Side-chain swaps in an antibody against a probable Fe(2+)-trafficking protein

A tyrosine set between two prolines is the landmark of this site on the probable Fe(2+)-trafficking protein from Gammaproteobacteria. It lies in a loop, with several helices and a second loop making up the surrounding surface. The binder is an antibody Fv with a heavy and a light chain. All the structures and effects on binding described here are computed predictions, and none has been measured.

Target sequence: MNTVKCIKLGQQLEALDRAPYPGELGQKILSNVSKQGWKLWLEYQTMLINENNLNLMDSNAQSYLKEQMDKFFFSKEDVDDIQGYKPNE

Starting design: VH: QVQLVQSGAEVKKPGASVKVSCKGSGYTFTDSTMHWVRQAPGQRLEWIGEIDAELGKAKYNQKFKGRVTLTVDISASTAYMELSSLRSEDTAVYYCARAPFVFGEQVLSIWGQGTLVTVSS VL: DVVMTQSPLSLPVTPGEPASISCRSSQSLSDDYTPDFLNWYLQKPGQSPQLLIYGASLKKSGVPDRFSGSGSGTDFTLKISRVEAEDVGVYYCMQAKDIPHTFGQGTKVEIK

Modelled complex:
Amino acid sequence: MNTVKCIKLGQQLEALDRAPYPGELGQKILSNVSKQGWKLWLEYQTMLINENNLNLMDSNAQSYLKEQMDKFFFSKEDVDDIQGYKPNE
Amino acid sequence: QVQLVQSGAEVKKPGASVKVSCKGSGYTFTDSTMHWVRQAPGQRLEWIGEIDAELGKAKYNQKFKGRVTLTVDISASTAYMELSSLRSEDTAVYYCARAPFVFGEQVLSIWGQGTLVTVSS
Amino acid sequence: DVVMTQSPLSLPVTPGEPASISCRSSQSLSDDYTPDFLNWYLQKPGQSPQLLIYGASLKKSGVPDRFSGSGSGTDFTLKISRVEAEDVGVYYCMQAKDIPHTFGQGTKVEIK
């Protein structure tokens, strides 16, 4: 079982089996985000889609979600002040 | 609007090679993987492989490994599939399909129009 | 390779009647953190395939409400509550968990 220090959860947790996103951002996620951390993003993405009525075929919606994903995992300026998504855990 | 436009039909002899192009528009080319799928007459769809459009890194169905090469030209927003050592069994319609991450990397949400490749002597 | 088995392979229907297509995989398509890796495509006569359902049950935007997907693990179902003339074509399930990704044999839906 491979583990990674999850940047979202601050713990050594089970790593993803493969990059869940293409390109360099996908590799950064693979190296820094656990399976649990990725699940939190998927739940948050669902909330963003529903709250903003996003059409996933729309390239602007796709760009928005990419920006939010990057911010969700890697934004330093909001780390202490983020009252973000609260998972059912 | 997202579109994938493929190169035109090709007629080839056994032993030749074919290179099919797939030009993407209406999206950020490097934010997705490009997949290639073929369909021989009367047969099911068959996955050939995929390529990461930013990294240029491909994964292949082992059935085609050694005969197929997937590449991208980022500046042209174009993916290519080259199939070598053609046989009559390679006669098929070849599709490119885009998998944007919002559906999941492996979800083929947009397909090209298809390219008929006919291999005959 | 993961083997995908559809039934029936041919499905003649009367317009307005329901249709149901089964898809079974030789291995589980579930994992602990994502929706099941099962997608449904429709290939209308003379056209490229088009995505209908992803993650076993999630409808692509613009797909009519009469289409629904269900199931998990190894057993999946696509249902059309009231078949319309534009629904004719070949329906494929696809597993996207393991490489090579594999498709079912297809189910040809046609009006009788």

Residues are numbered sequentially along each chain, so the numbers may differ from standard antibody schemes. Antibody residues are marked heavy or light. Each design is compared with the reference, meaning the best design so far, which at first is the starting one.

Q: What does heavy D52S do in CDR-H2?

A: It is predicted to be strongly deleterious. In the reference, heavy Asp52 rests against target Pro22 and hydrogen-bonds to the backbone of target Gly23. With serine, the complex cannot be modelled reliably, so there are no new contacts to compare. A carboxylate is a good acceptor for a backbone NH, and the shorter, uncharged serine may be unable to hold that part of the target in place.

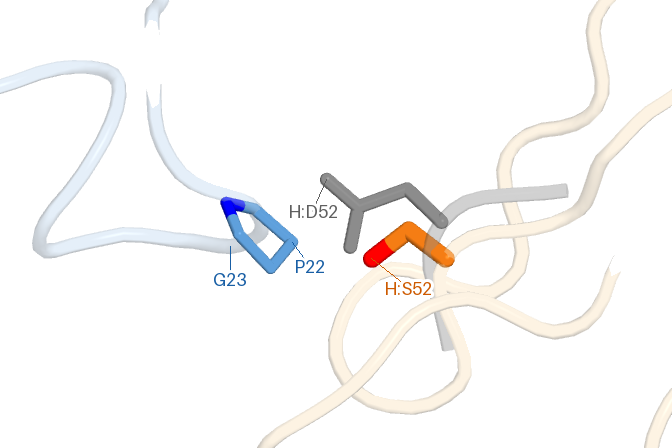
Heavy D52S beside target Pro22 and Gly23, with the old side chain in gray, the new one in orange and target residues in blue. Dashes in these pictures mark polar contacts in a single prediction; the text goes by what most predictions agree on, which may be fewer bonds.

Q: How does the design with heavy F101L, in CDR-H3, fare?

A: It is predicted to bind more weakly. Heavy Phe101 lies against target Tyr21, the landmark tyrosine, and against target Leu65 and Lys66. Leucine keeps the tyrosine but trades the other two for target Pro20 and Pro22. Elsewhere, light Asp31 gains a salt bridge to target Lys35, while heavy Glu54 loses its hydrogen bond to the backbone of target Glu24. A broad aromatic ring probably fills this space better than leucine does.

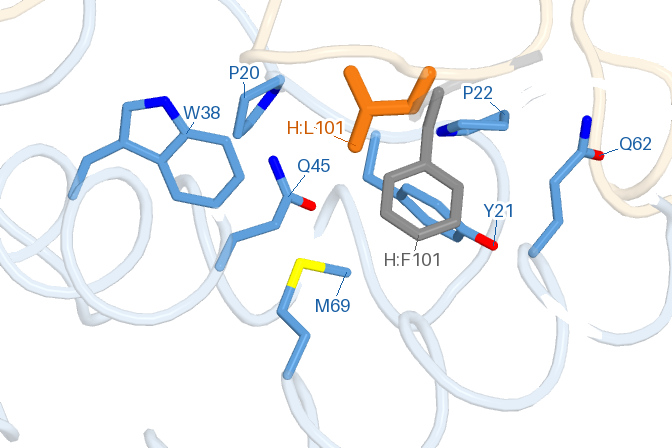
Heavy F101L among target residues including Pro20, Tyr21 and Pro22.

Q: What follows from heavy S32G in CDR-H1?

A: Weaker binding is predicted. Serine and glycine both only graze target Pro22, and heavy Pro100 even picks up a contact with target Gln62, so the contacts do not explain the result. One possibility is that glycine makes the loop too flexible.

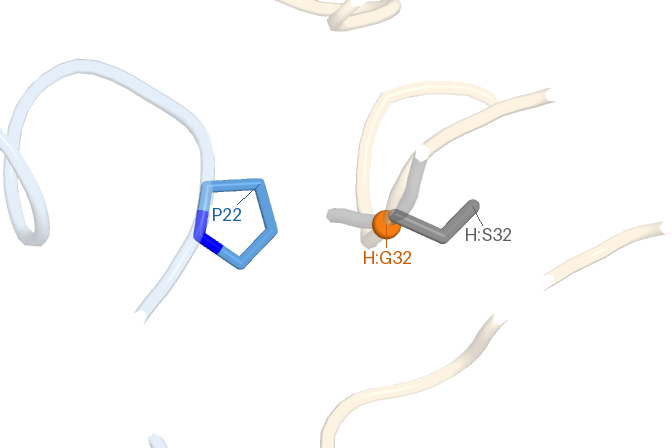
Heavy S32G next to target Pro22.

Q: What happens with heavy E54N in CDR-H2?

A: This design is predicted to bind much more weakly. Heavy Glu54 sits against target Gly23 and Glu24 and hydrogen-bonds to the latter's backbone, although this brings two negative charges close together. Asparagine removes the repulsion but touches only target Gly23, and heavy Leu55 loses its contact with target Glu24 as well. The backbone bond and the packing seem to be worth more than the like charges cost.

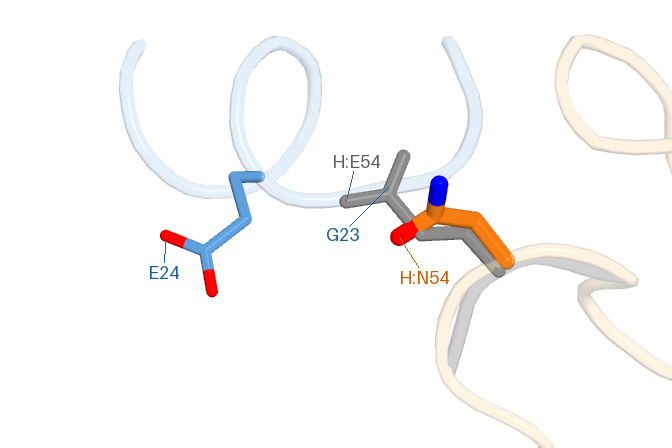
Heavy E54N with target Gly23 and Glu24.

Q: How does heavy S32F compare with the reference?

A: The swap is predicted to be neutral and is not carried forward. Where serine brushes target Pro22, phenylalanine reaches target Ser59 and Gln62 on a helix. Heavy Arg98 moves its hydrogen bond from target Gln62 to Ser59, and heavy Pro100 comes against target Met57 and Gln62. The ring appears to fit, but the rearranged contacts bring no net predicted gain.

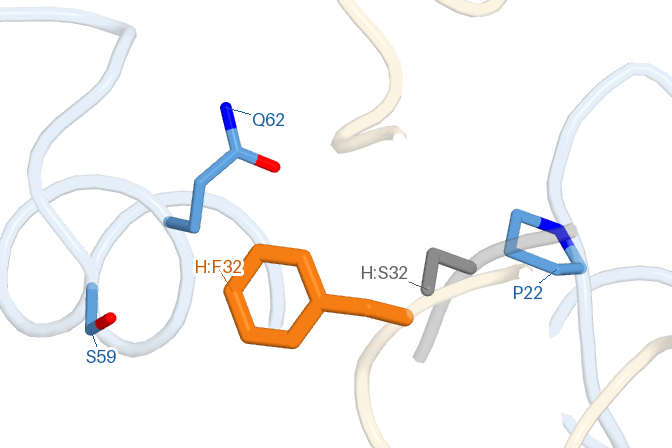
Heavy S32F with target Pro22, Ser59 and Gln62.

Q: What is the effect of heavy L55Y in CDR-H2?

A: The predicted effect is severely deleterious. Heavy Leu55 nestles against target Gly23, Glu24 and Gln27, where the loop runs into a helix. The tyrosine design has no dependable placement on the target. Its longer, rigid ring may be too bulky for so close an approach to the backbone.

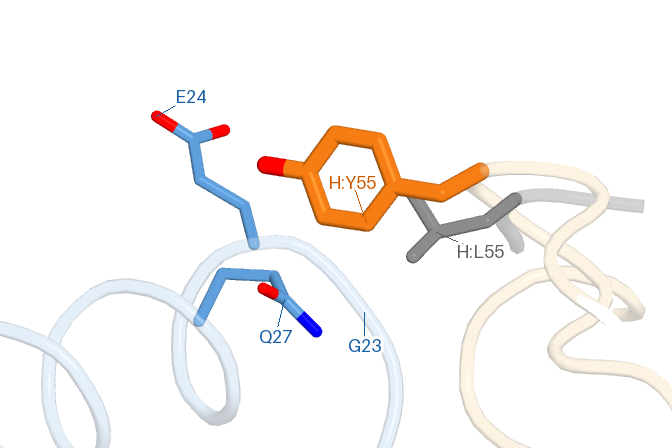
Heavy L55Y near target Gly23, Glu24 and Gln27.

Q: And a small side chain at that position, heavy L55S?

A: This too is predicted to bind far more weakly. Again the model leaves the binding arrangement uncertain. Serine is presumably too small and polar to replace leucine's packing on target Gly23, Glu24 and Gln27. Together, the two swaps suggest a preference for a medium-sized nonpolar side chain.

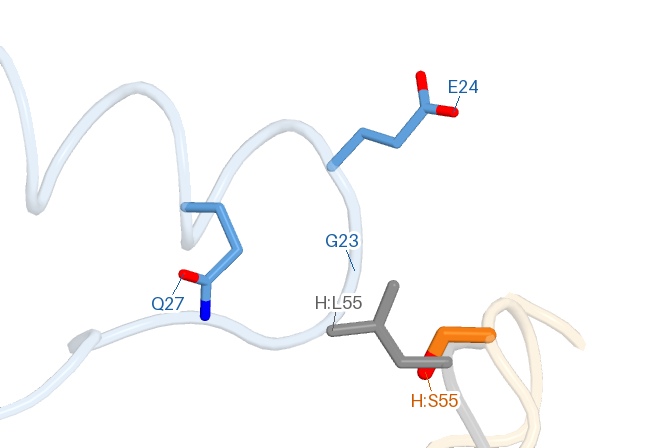
Heavy L55S near target Gly23, Glu24 and Gln27.

Q: What does heavy F103S do in CDR-H3?

A: It is predicted to be neutral, so the reference keeps phenylalanine. The ring leans on target Leu56, whereas serine only skims target Leu42, Gln45 and Leu56. Heavy Pro100 gains a contact with target Gln62. Either the ring contributes little in this design, or small adjustments of the loop make up for its loss.

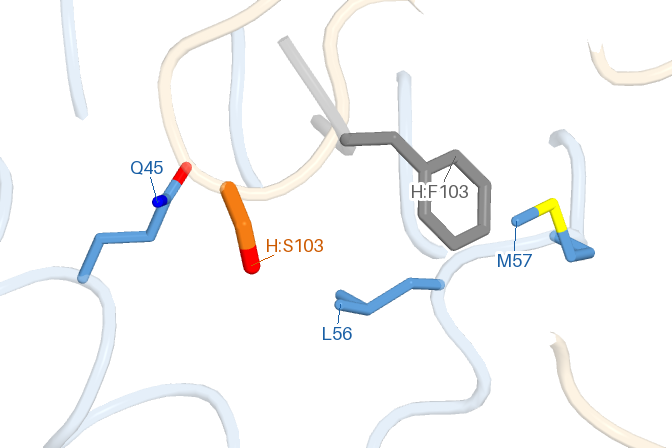
Heavy F103S with target Gln45, Leu56 and Met57.

Q: How does the design with heavy S32R fare?

A: It is predicted to bind more weakly. Serine makes only glancing contact with target Pro22, and arginine does little more at target Tyr21 and Pro22. New contacts appear elsewhere: heavy Val2 with target Met57, heavy Val102 with target Ile49, and heavy Glu105 with target Tyr21. However, heavy Arg98 loses its hydrogen bond to target Gln62 without the replacement it finds in the S32F design, which may account for their different outcomes.

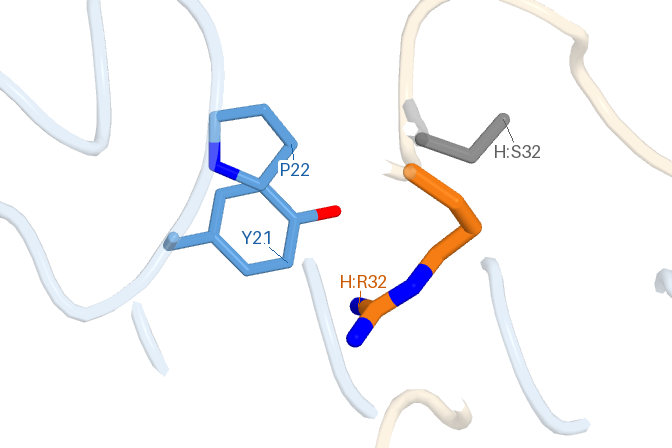
Heavy S32R beside target Tyr21 and Pro22.

Q: What comes of reversing a charge in CDR-H3 with heavy E105R?

A: The swap is predicted to be beneficial, and this design becomes the reference. Heavy Glu105 has only marginal contact with target Ala19 and Pro20. The new arginine sits near target Arg18, which taken alone looks unfavorable. Yet light Asp31 now forms a salt bridge with that same target arginine, and heavy Pro100 meets target Gln62. The benefit may be indirect, with removal of the glutamate helping the light-chain aspartate find its partner. The heavy Pro100 contact is a less likely cause, since it also appears in designs that do not improve.

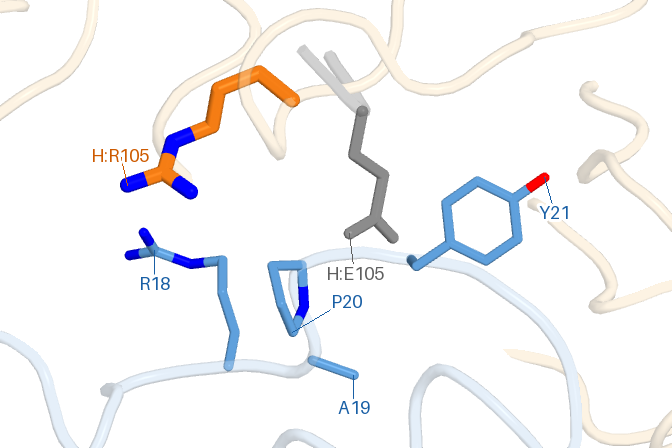
Heavy E105R alongside target Arg18, Ala19, Pro20 and Tyr21.

Q: With heavy Arg105 in place, what does heavy F101V do?

A: Binding is predicted to weaken. In the new reference, heavy Phe101 spans target Pro20, Tyr21 and Pro22. Valine keeps the last two but lets go of the first. Aromatic rings pack well against proline and tyrosine, and the short, branched valine probably covers too little of this surface.

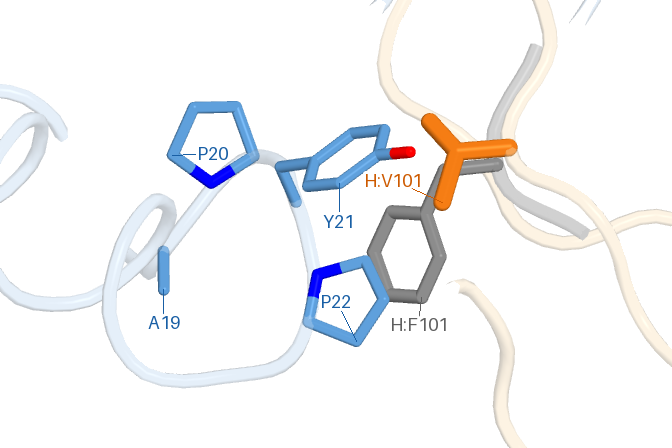
Heavy F101V with target Ala19, Pro20, Tyr21 and Pro22.

Q: How does heavy E54H compare with the reference?

A: It is predicted to be strongly deleterious. Like asparagine, histidine touches target Gly23 but loses both the packing and the backbone hydrogen bond at target Glu24. The antibody also shifts on the target. Heavy Asp31 gains packing and a hydrogen bond with target Tyr21, and heavy Glu50 pairs with target Arg18, but heavy Leu55 leaves target Glu24 and heavy Phe101 leaves both target prolines. Both replacements point to the glutamate as an anchor.

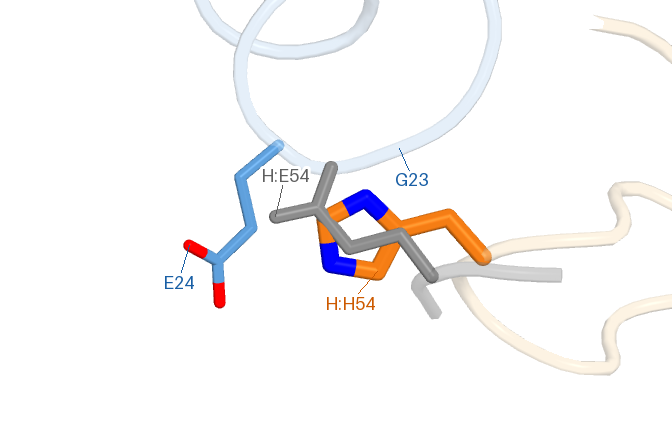
Heavy E54H with target Gly23 and Glu24.

Q: What happens when heavy D31E lengthens an acidic side chain in CDR-H1?

A: The design is predicted to bind more weakly. Either acid lies against target Lys66 and forms a salt bridge with it, so the local contacts offer no explanation. Farther away, light Asp31 loses its salt bridge to target Arg18, and the like-charged heavy Lys59 approaches that arginine. Heavy Glu54 loses packing against target Glu24, and light Lys60 replaces light Tyr54 against target Met57. The extra methylene may preserve one salt bridge by nudging the rest of the interface out of line.

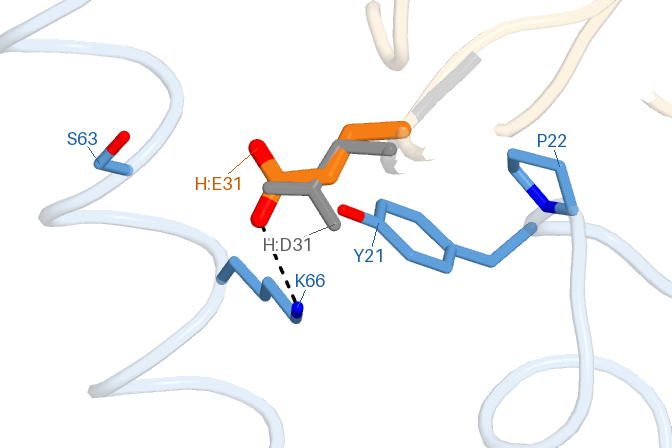
Heavy D31E with target Tyr21, Pro22, Ser63 and Lys66.

Q: What is the effect of heavy R98T, at the base of CDR-H3?

A: The swap is predicted to be deleterious. Heavy Arg98 hydrogen-bonds to target Gln62, while threonine makes no lasting contact with the target, probably because it is too short. The salt bridge between light Asp31 and target Arg18 disappears here too.

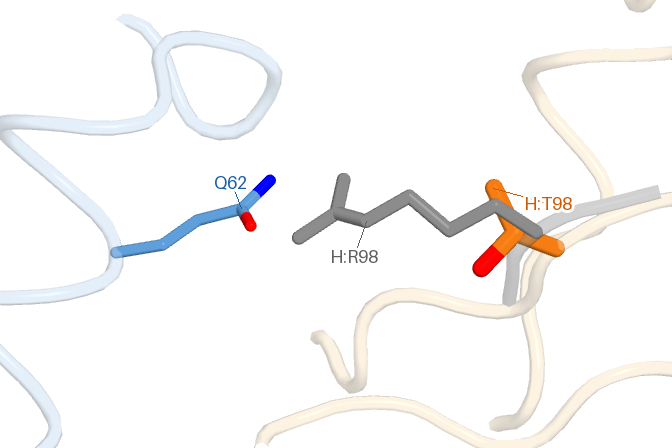
Heavy R98T and target Gln62.

Q: How does heavy F101L fare now that the reference carries heavy Arg105?

A: It is predicted to bind much more weakly. Of the ring's partners, target Pro20, Tyr21 and Pro22, leucine retains only the tyrosine. Heavy Ser109 and light Lys60 gain contact with target Met57, but light Asp31 parts from target Arg18. The penalty is larger than in the starting design, perhaps because the present arrangement relies more on the ring. The cost of a swap can depend on the sequence around it.

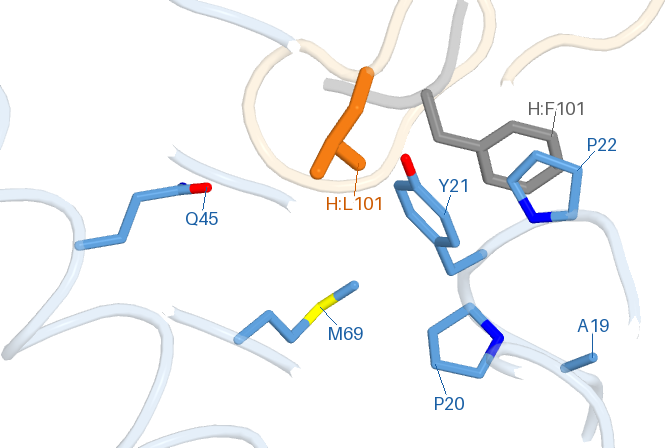
Heavy F101L among target residues including Ala19, Pro20, Tyr21 and Pro22.

Q: What does heavy P100V do in CDR-H3?

A: This design is predicted to bind more tightly and becomes the reference. Proline and valine both rest against target Gln62, so the contacts alone do not show why. Valine remains small and nonpolar while lifting proline's constraint on the backbone, which may let the loop settle more comfortably.

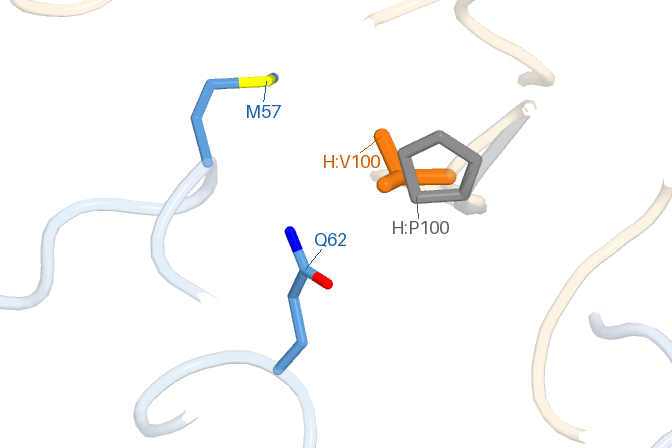
Heavy P100V with target Met57 and Gln62.

The best design overall carries heavy E105R and P100V. It is predicted to bind much more tightly than the starting design, and its interface is modelled with confidence.

Final design: VH: QVQLVQSGAEVKKPGASVKVSCKGSGYTFTDSTMHWVRQAPGQRLEWIGEIDAELGKAKYNQKFKGRVTLTVDISASTAYMELSSLRSEDTAVYYCARAVFVFGRQVLSIWGQGTLVTVSS VL: DVVMTQSPLSLPVTPGEPASISCRSSQSLSDDYTPDFLNWYLQKPGQSPQLLIYGASLKKSGVPDRFSGSGSGTDFTLKISRVEAEDVGVYYCMQAKDIPHTFGQGTKVEIK

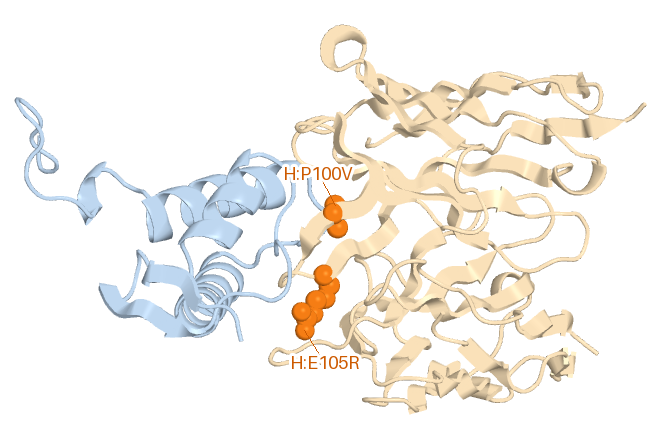
The whole final complex, with the target in pale blue, the antibody in pale orange and the side chains that differ from the start as orange spheres.

For this target, the predictions favor a close fit to the stretch from target Pro20 to Gln27. That means acids at heavy 52 and 54 to bond with the backbone of target Gly23 and Glu24, a medium-sized nonpolar leucine at heavy 55, and an aromatic ring at heavy 101 across the tyrosine and its flanking prolines. Around this core they favor the short aspartate at heavy 31 for target Lys66, the long arginine at heavy 98 and valine at heavy 100 for target Gln62, and arginine over glutamate at heavy 105.

In the final model, light Asp31 and Asp32 pair with target Arg18 and Lys35 respectively, and light Tyr33 lies along the helix bearing target Trp38, though no swap tests these positions. Heavy 103 tolerates serine and heavy 32 tolerates phenylalanine, at least in the starting design. The predictions argue against glycine or arginine at heavy 32, smaller aliphatic side chains at heavy 101, a much larger or smaller residue at heavy 55, and giving up either backbone-binding acid, even to relieve a nearby like charge.